User: The target is a GNAT superfamily N-acetyltransferase from Allobranchiibius.

Target sequence: MLSALTIRESGPNDWRAAGELRWVWDIEDGDAPAYEHDEFVRTFADWIGAQQGTHTCWVAQEGDDIVGMAFLVRTPRPPRPSTGDRWVAEIQSVYVPASHRGRGIGSQLVDTLIERARTAGADRVIVHSRPKSVQVYHRAGFATTPLLMERTP

Starting nanobody, numbered sequentially: QVQLQESGGGLVQPGGSLRLSCAASGSISTFYRLGWYRQDPGKGRELVALILLSGLRYYAGSVKGRFTISRDNAKNTVYLEMSSLKPEDTAVYYCNAVRLRASSAGNDFWGQGTQVTVSS

Folding the sequences together gives this model.
């Protein structure tokens, strides 16, 4: 077992690194940044702090380095008389830099968030996968369903 | 902790070439991202070029095909080779390096800049 990799919920000291990961992610995908780097990273860190009621940022840490991130999202749904309050978990924005891929970090992030959602009582966990990530989510136990539908507004 | 020092700026005619260097006070082999930005007076910094730890290189559209970023880990130096320079390239150029660590003090380091002026 490699004891160097830890998946954990982020704290304020992690949020600049998460912002850097998100900023570089667009560049890696071939998208030109529309915002100045320091402005974006600061704004992203502030956003994480402000959105903790629905979005929790999780990080992968190896030694002193942040090497990945993901968001676990809580979406409340109208209560039912049979269950009372209920909610759906969504995994969003899973990212591991190209320099650290192929080492199972993304899978460990996903598996950790699935378990967190389960222990916190989520009705289900959903994800909107990128084409290249579909197999990662299948191996983690996700399946497609014709009952999840989307539409351009 | 890491200090960055730019050099190689100056006055050059349109169509000319310059090579900017950024010397680091420590090893650059572990930085997640190294890059060059530039700034006109009264404006924010504009990304010019990046090189990632993975080896991926990115260039702003305005400089693609004319500028090349490279790194020499043995010399702890980042370079920007600039060719076919235009008056619009006039700016202060800044070297930037980033580590990805949990830190309230931030993960990025900047040099003090070097002036590039393209003028006939």
């Amino acid at each position: 077992m490699l004891s160097a990799l830890t998946i954990r919920e982020s704290g304020p000291n992690d949020w600049r690194a998460a912002g850097e990961l998100r900023w570089v992610w667009d560049i890696e995908d071939g998208d030109a940044p529309a915002y100045e780097h320091d402005e974006f990273v600061r704004t992203f860190a502030d956003w994480i702090g402000a959105q903790q009621g629905t979005h929790t940022c999780w990080v992968a840490q190896e030694g002193d380095d942040i090497v990945g991130m993901a968001f676990l999202v809580r979406t409340p749904r109208p209560p039912r008389p049979s269950t009372g309050d209920r909610w759906v978990a969504e995994i969003q924005s899973v990212y591991v830099p190209a320099s650290h891929r192929g080492r199972g970090i993304g899978s460990q992030l996903v598996d950790t968030l699935i378990e967190r959602a389960r222990t916190a009582g989520a009705d289900r966990v959903i994800v909107h996968s990128r084409p290249k990530s579909v197999q990662v989510y299948h191996r983690a136990g996700f399946a497609t369903t014709p009952l999840l539908m989307e539409r351009t507004p | 902790q890491v200090q960055l020092q730019e050099s190689g700026g100056g006055l050059v005619q349109p169509g000319g070439s310059l090579r900017l260097s950024c010397a680091a006070s420590g090893s650059i082999s572990t930085f997640y991202r190294l890059g060059w930005y530039r700034q006109d007076p009264g404006k924010g910094r504009e990304l010019v070029a990046l090189i990632l730890l993975s080896g991926l290189r990115y260039y702003a559209g305005s400089v693609k095909g004319r500028f090349t970023i490279s790194r020499d880990n043995a010399k702890n130096t980042v370079y920007l080779e600039m060719s076919s320079l235009k008056p619009e390239d006039t700016a202060v150029y800044y070297c930037n390096a980033v580590r990805l660590r949990a830190s309230s003090a931030g993960n990025d380091f900047w040099g003090q800049g070097t002036q590039v002026t393209v003028s006939s």

All structures and binding effects here are computed, not measured.

The first design changes binder Ala105 to Pro in CDR3, where alanine only grazes target Arg16. Is binding lost?

Reply: No, a gain is predicted, and this becomes the reference, the best design so far. Pro105 rests against target Asn13, while binder Ser103 and Ser104 gain backbone hydrogen bonds to target Asp14 and Asn13, respectively. Proline probably stiffens the loop in a shape that suits this helix.

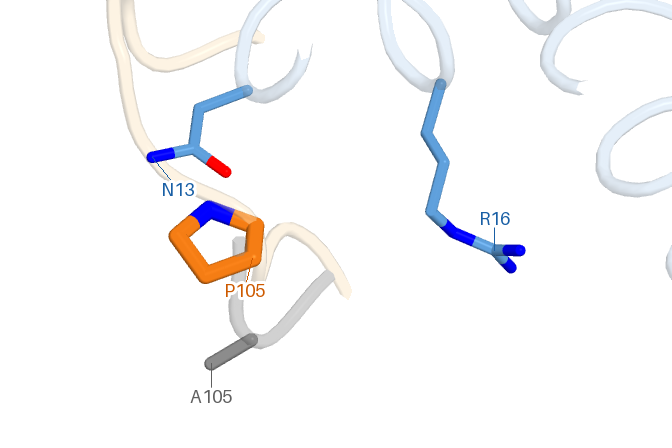
Binder Ala105 to Pro, with the old side chain gray, the new one orange, and target Asn13 and Arg16 blue. Dashes in these pictures mark polar contacts in a single prediction; the text goes by what most predictions agree on, which may be fewer bonds.

User: Binder Tyr58 in CDR2 lies against target Ile27 and Pro33. Tyr58 to Gln would impair recognition. True?

Reply: True, predicted recognition is impaired, so the reference stands. Gln58 reaches Ile27 but not Pro33, and binder Tyr32 loses target Leu21. A polar amide probably covers this nonpolar patch less well than a ring.

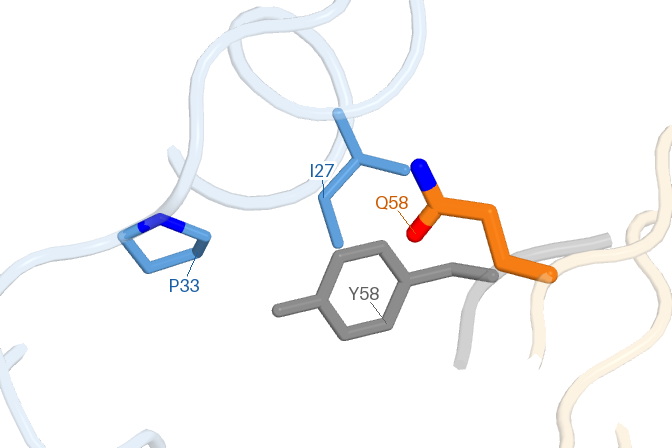
Binder Tyr58 to Gln, beside target Ile27 and Pro33.

User: Binder Arg33 in CDR1 forms a salt bridge with target Glu20, and both touches and hydrogen-bonds to target His37. Categorise Arg33 to Ser: affinity-enhancing, affinity-reducing, or affinity-neutral.

Reply: Affinity-enhancing in the prediction, making it the new reference. Ser33 has no lasting target contact, but binder Tyr37 gains a hydrogen bond to target Trp23 and contact with His37, and binder Leu47 meets target Ile27. Binder Tyr58 loses target Pro33, and binder Arg99 its salt bridge to target Asp65. Removing the bulky arginine may let the framework settle closer, outweighing those losses.

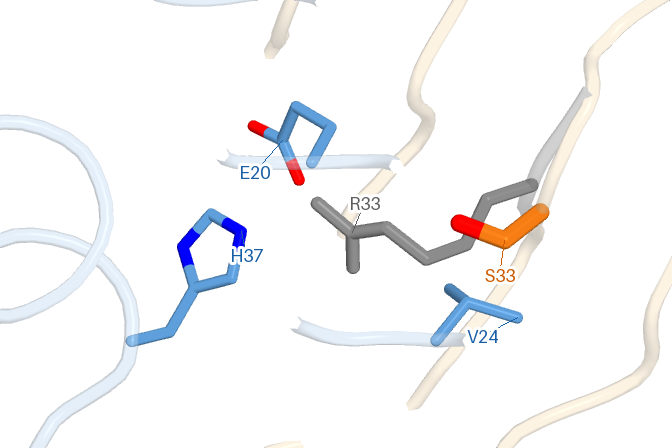
Binder Arg33 to Ser, with target Glu20, Val24 and His37.

User: Binder Arg101 in CDR3 forms a salt bridge with target Asp65. Is binding lost with Arg101 to Lys?

Reply: No, predicted binding is about the same, and the reference keeps arginine. Lysine gives up the bridge and only brushes target Asp64 and Ile66, suggesting that this charge pair adds little.

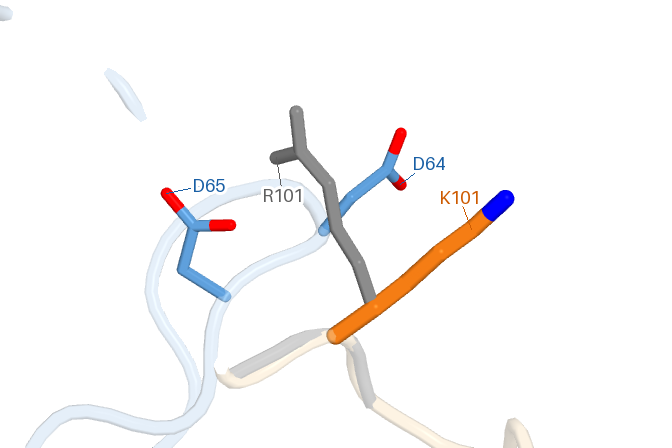
Binder Arg101 to Lys, near target Asp64 and Asp65.

User: Binder Tyr58 touches target Ile27. Binder Leu100 in CDR3 nestles among target Ala17, Glu20 and Leu21, its backbone hydrogen-bonded to that of Ile66. Tyr58 to Asp with Leu100 to Glu would impair recognition. True?

Reply: True, predicted recognition is severely impaired, and neither edit is kept. The binder cannot be placed reliably, so its new contacts are unknown. Putting acids against nonpolar surfaces, one beside target Glu20, is plausibly costly, but the edits' shares cannot be separated.

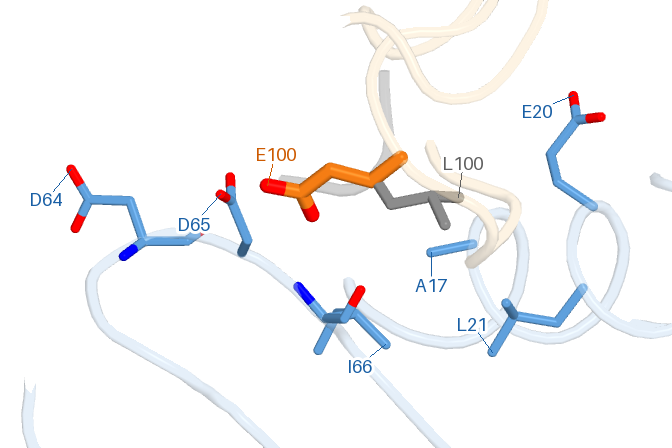
Binder Leu100 to Glu, overlaid on the earlier pose, with target Ala17, Glu20, Leu21 and Ile66.

User: Binder Asp108 in CDR3 sits near the like charges of target Glu20 and Asp38. Is Asp108 to Glu affinity-enhancing, affinity-reducing, or affinity-neutral?

Reply: Affinity-reducing, as computed, so the reference is unchanged. Glu108 stays close to both acids, and its longer reach may worsen the repulsion. A new hydrogen bond from binder Ser103 to target Arg8 apparently does not compensate.

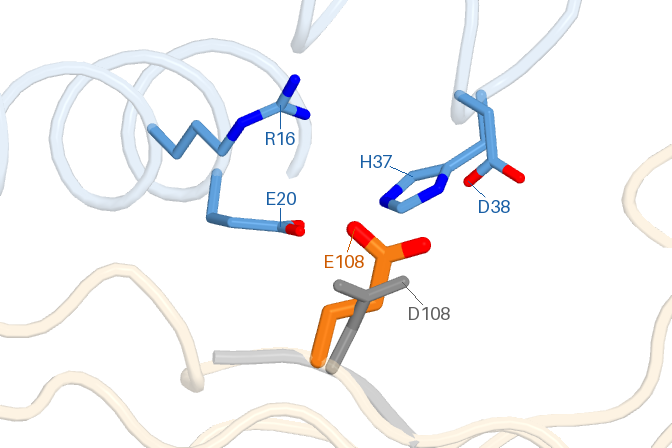
Binder Asp108 to Glu, with target Arg16, Glu20, His37 and Asp38.

User: Binder Pro105 rests against target Asn13. Is binding lost with Pro105 to Lys?

Reply: Yes, modelled binding declines, so proline stays. Lysine merely skims target Arg16, and the loop's contacts shift. Binder Ala102 trades target Gln61 and a backbone hydrogen bond with Asp64 for contact with Asn13, while binder Ser103 and Asn107 gain hydrogen bonds to target Asn13 and Ala17. Binder Tyr32 also loses target Leu21. This fits the idea that proline holds a more favorable loop shape.

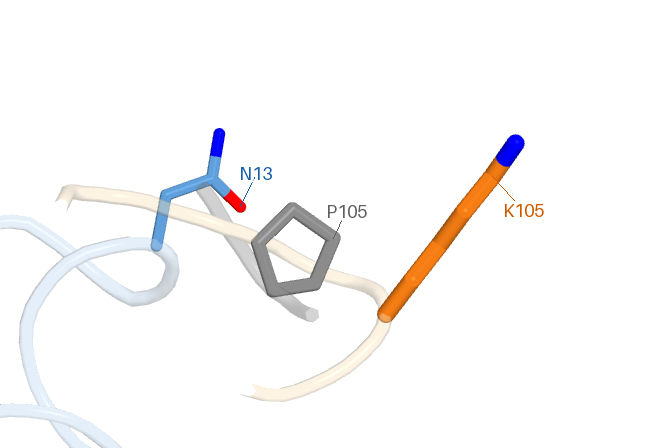
Binder Pro105 to Lys, beside target Asn13.

User: Binder Ser54 in CDR2 contacts target Ala98 and Ser99. Ser54 to Thr would impair recognition. True?

Reply: True, recognition is expected to suffer, and serine is retained. Threonine touches the same residues. Elsewhere, binder Arg101 switches its salt bridge from target Asp65 to Asp64, and binder Asp108 gains one with target Arg16. These contacts do not explain the decline.

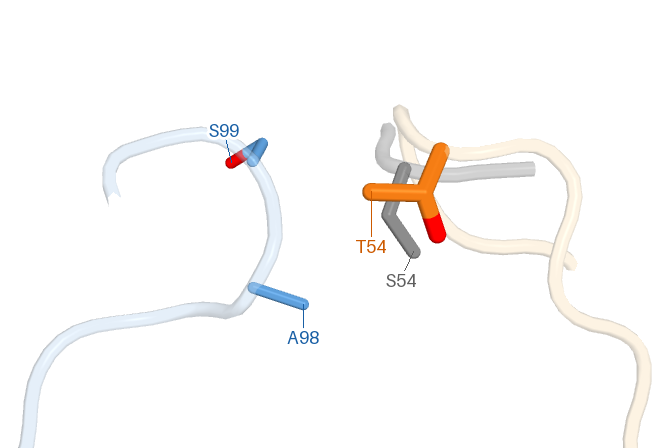
Binder Ser54 to Thr, against target Ala98 and Ser99.

User: Binder Leu52 in CDR2 touches target Val24, while binder Leu100 engages target Ala17, Glu20, Leu21 and Ile66. Categorise the effect on affinity of Leu52 to Phe with Leu100 to Gly.

Reply: Strongly affinity-reducing in the prediction, so both are discarded. No dependable binding arrangement emerges. Glycine removes a likely hydrophobic anchor and phenylalanine may crowd the target helix, so either or both could be responsible.

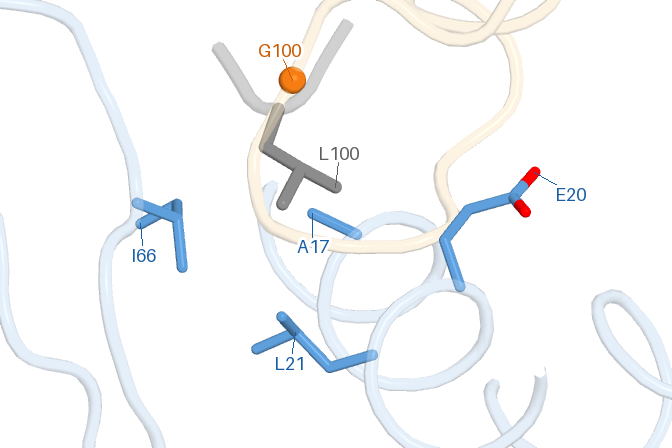
Binder Leu100 to Gly, overlaid on the earlier pose, with target Ala17, Glu20, Leu21 and Ile66.

User: Binder Leu52 and Tyr58 lean on target Val24 and Ile27, respectively. Is binding lost with Leu52 to Tyr plus Tyr58 to Met?

Reply: Yes, predicted binding declines sharply, and the reference stands. Both new residues keep those partners, but binder Tyr37 loses target His37, and binder Leu47 loses target Pro33. The salt bridge to target Asp65 passes from binder Arg101 to Arg99. A ring at 52 may displace the framework, although this design isolates neither edit.

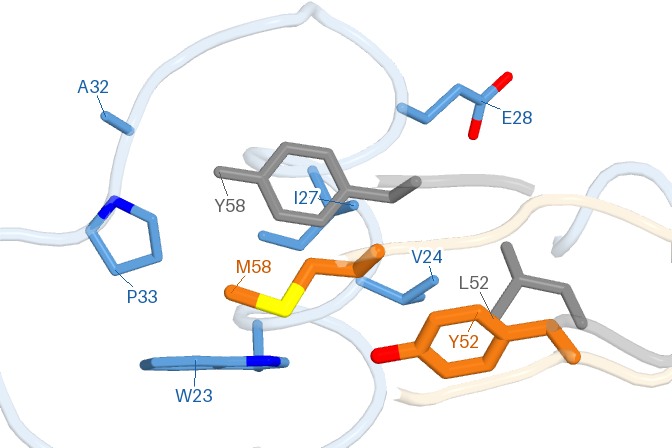
Binder Leu52 to Tyr and Tyr58 to Met, with target Trp23, Val24, Ile27 and Pro33.

User: Binder Tyr32 in CDR1 contacts target Leu21, Val24 and Pro97 and hydrogen-bonds to Tyr95. Binder Asp108 remains near target Glu20 and Asp38. Tyr32 to Phe with Asp108 to Gly would impair recognition. True?

Reply: Not true; predicted recognition improves, and both edits enter the reference. Phe32 keeps the nonpolar contacts without the hydrogen bond, Gly108 makes no persistent contact, and binder Asn107 now meets target Ala17. Relief of charge repulsion is a plausible reason, and the ring may be all that position 32 needs, but neither edit can be credited alone.

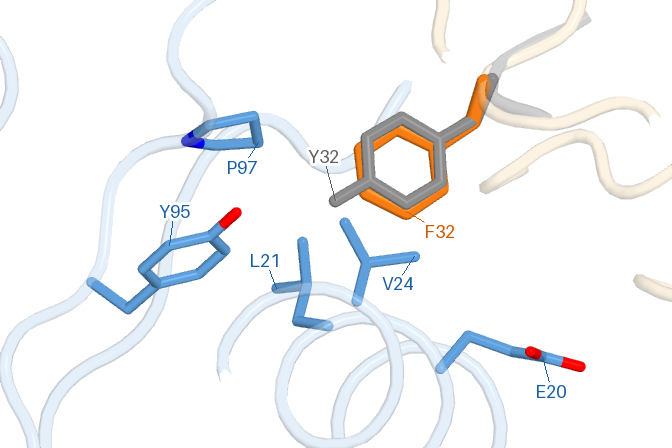
Binder Tyr32 to Phe, among target Leu21, Val24, Tyr95 and Pro97.

User: Binder Tyr58 touches target Ile27, and binder Val98 in CDR3 touches target Glu20. How would you categorise Tyr58 to Glu with Val98 to Glu?

Reply: Strongly affinity-reducing, as modelled, and neither is carried forward. Neither glutamate holds a target contact. Binder Phe32 shifts from target Leu21 to Glu20, and binder Ser103 and Ser104 lose their backbone hydrogen bonds to target Asp14 and Asn13. Repulsion from Glu20 and lost cover over Ile27 may both contribute.

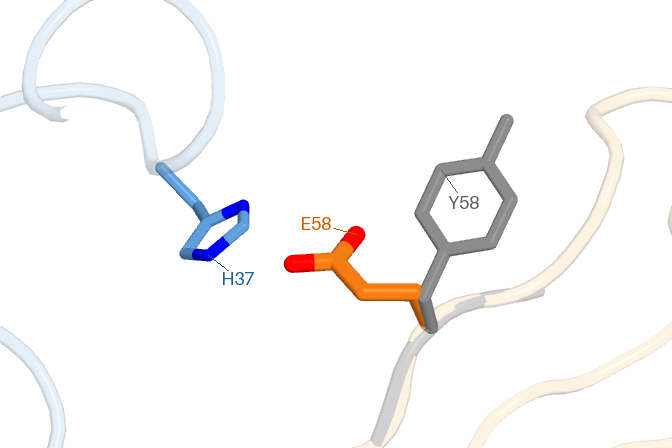
Binder Tyr58 to Glu, with the old binder overlaid on the new pose and target His37 shown.

User: Binder Leu52 still sits against target Val24. Is binding lost with Leu52 to Phe alone?

Reply: Yes, computed binding falls steeply, so leucine stays. Phe52 reaches target Ile27 as well as Val24, but binder Tyr37 no longer lies against target Trp23 and His37. As suspected with tyrosine here, the ring probably wedges the framework away, so a local gain in contact costs more elsewhere.

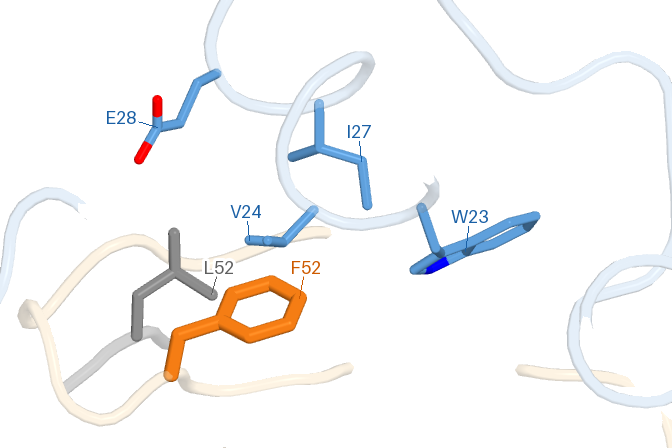
Binder Leu52 to Phe, with target Trp23, Val24, Ile27 and Glu28.

User: Binder Leu50 in CDR2 contacts target Ile27. Leu50 to Glu would impair recognition. True?

Reply: True, recognition is predicted to weaken, and the reference keeps leucine. Glutamate only grazes target Trp23, Val24 and Ile27, and binder Tyr37 loses its hydrogen bond to Trp23. This nonpolar face probably offers a carboxylate nothing in return for shedding water.

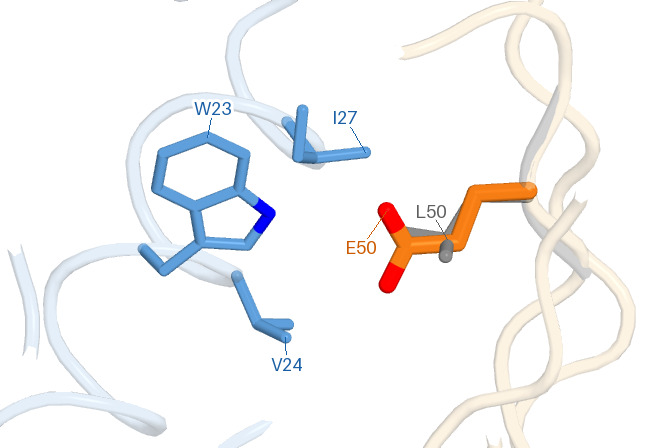
Binder Leu50 to Glu, facing target Trp23, Val24 and Ile27.

User: Binder Asn107 in CDR3 touches target Ala17. Categorise Asn107 to Ala: affinity-enhancing, affinity-reducing, or affinity-neutral.

Reply: Roughly affinity-neutral in the prediction, so the reference is unchanged. Alanine contacts target Glu20 instead, suggesting that the amide is dispensable.

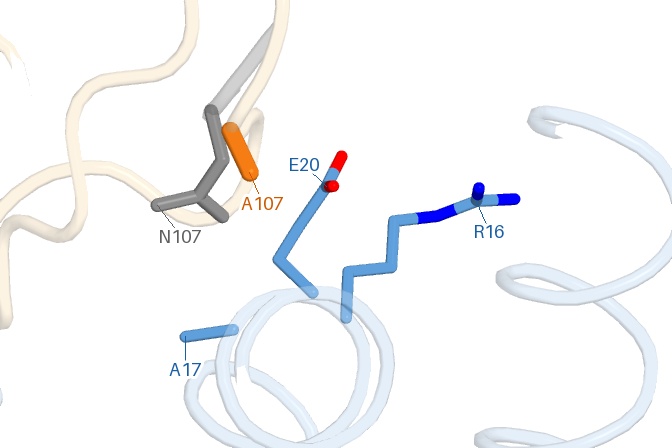
Binder Asn107 to Ala, near target Arg16, Ala17 and Glu20.

User: Which design is best overall?

Reply: The one carrying Tyr32 to Phe, Arg33 to Ser, Ala105 to Pro and Asp108 to Gly. It is predicted to bind far better than the start, with a confidently modelled interface.

Final sequence: QVQLQESGGGLVQPGGSLRLSCAASGSISTFFSLGWYRQDPGKGRELVALILLSGLRYYAGSVKGRFTISRDNAKNTVYLEMSSLKPEDTAVYYCNAVRLRASSPGNGFWGQGTQVTVSS

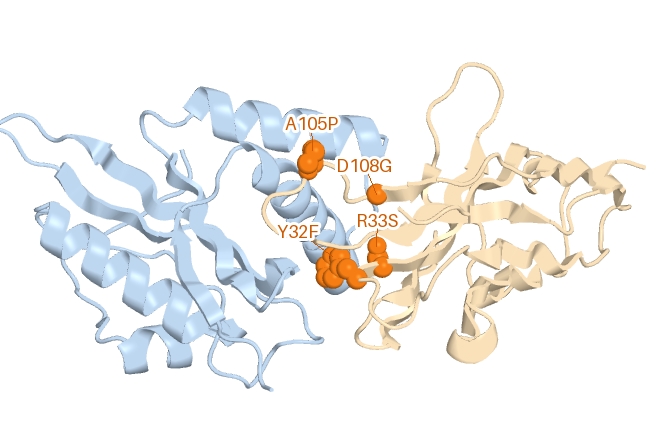
The final complex, with the target pale blue, the binder pale orange and side chains that differ from the start as orange spheres.

User: What does this target want from a binder?

Reply: The predictions favor nonpolar side chains of fitting size along the target helix from Ala17 to Ile27. On the binder, that means rings at 32 and 58, leucines at 47, 50, 52 and 100, and valine at 98, though Leu47 is untested and positions 32, 98 and 100 change only in paired edits.

They also favor small residues at binder 33 and 54, with room for framework Tyr37 to meet target Trp23 and His37. In CDR3, they prefer proline at 105, which appears to support backbone hydrogen bonds with target Asn13 and Asp14, and probably no negative charge at 108.

They disfavor aromatic bulk at binder 52, glutamine at 58, threonine at 54, lysine at 105, and acids facing either the nonpolar helix surface or target Glu20 and Asp38.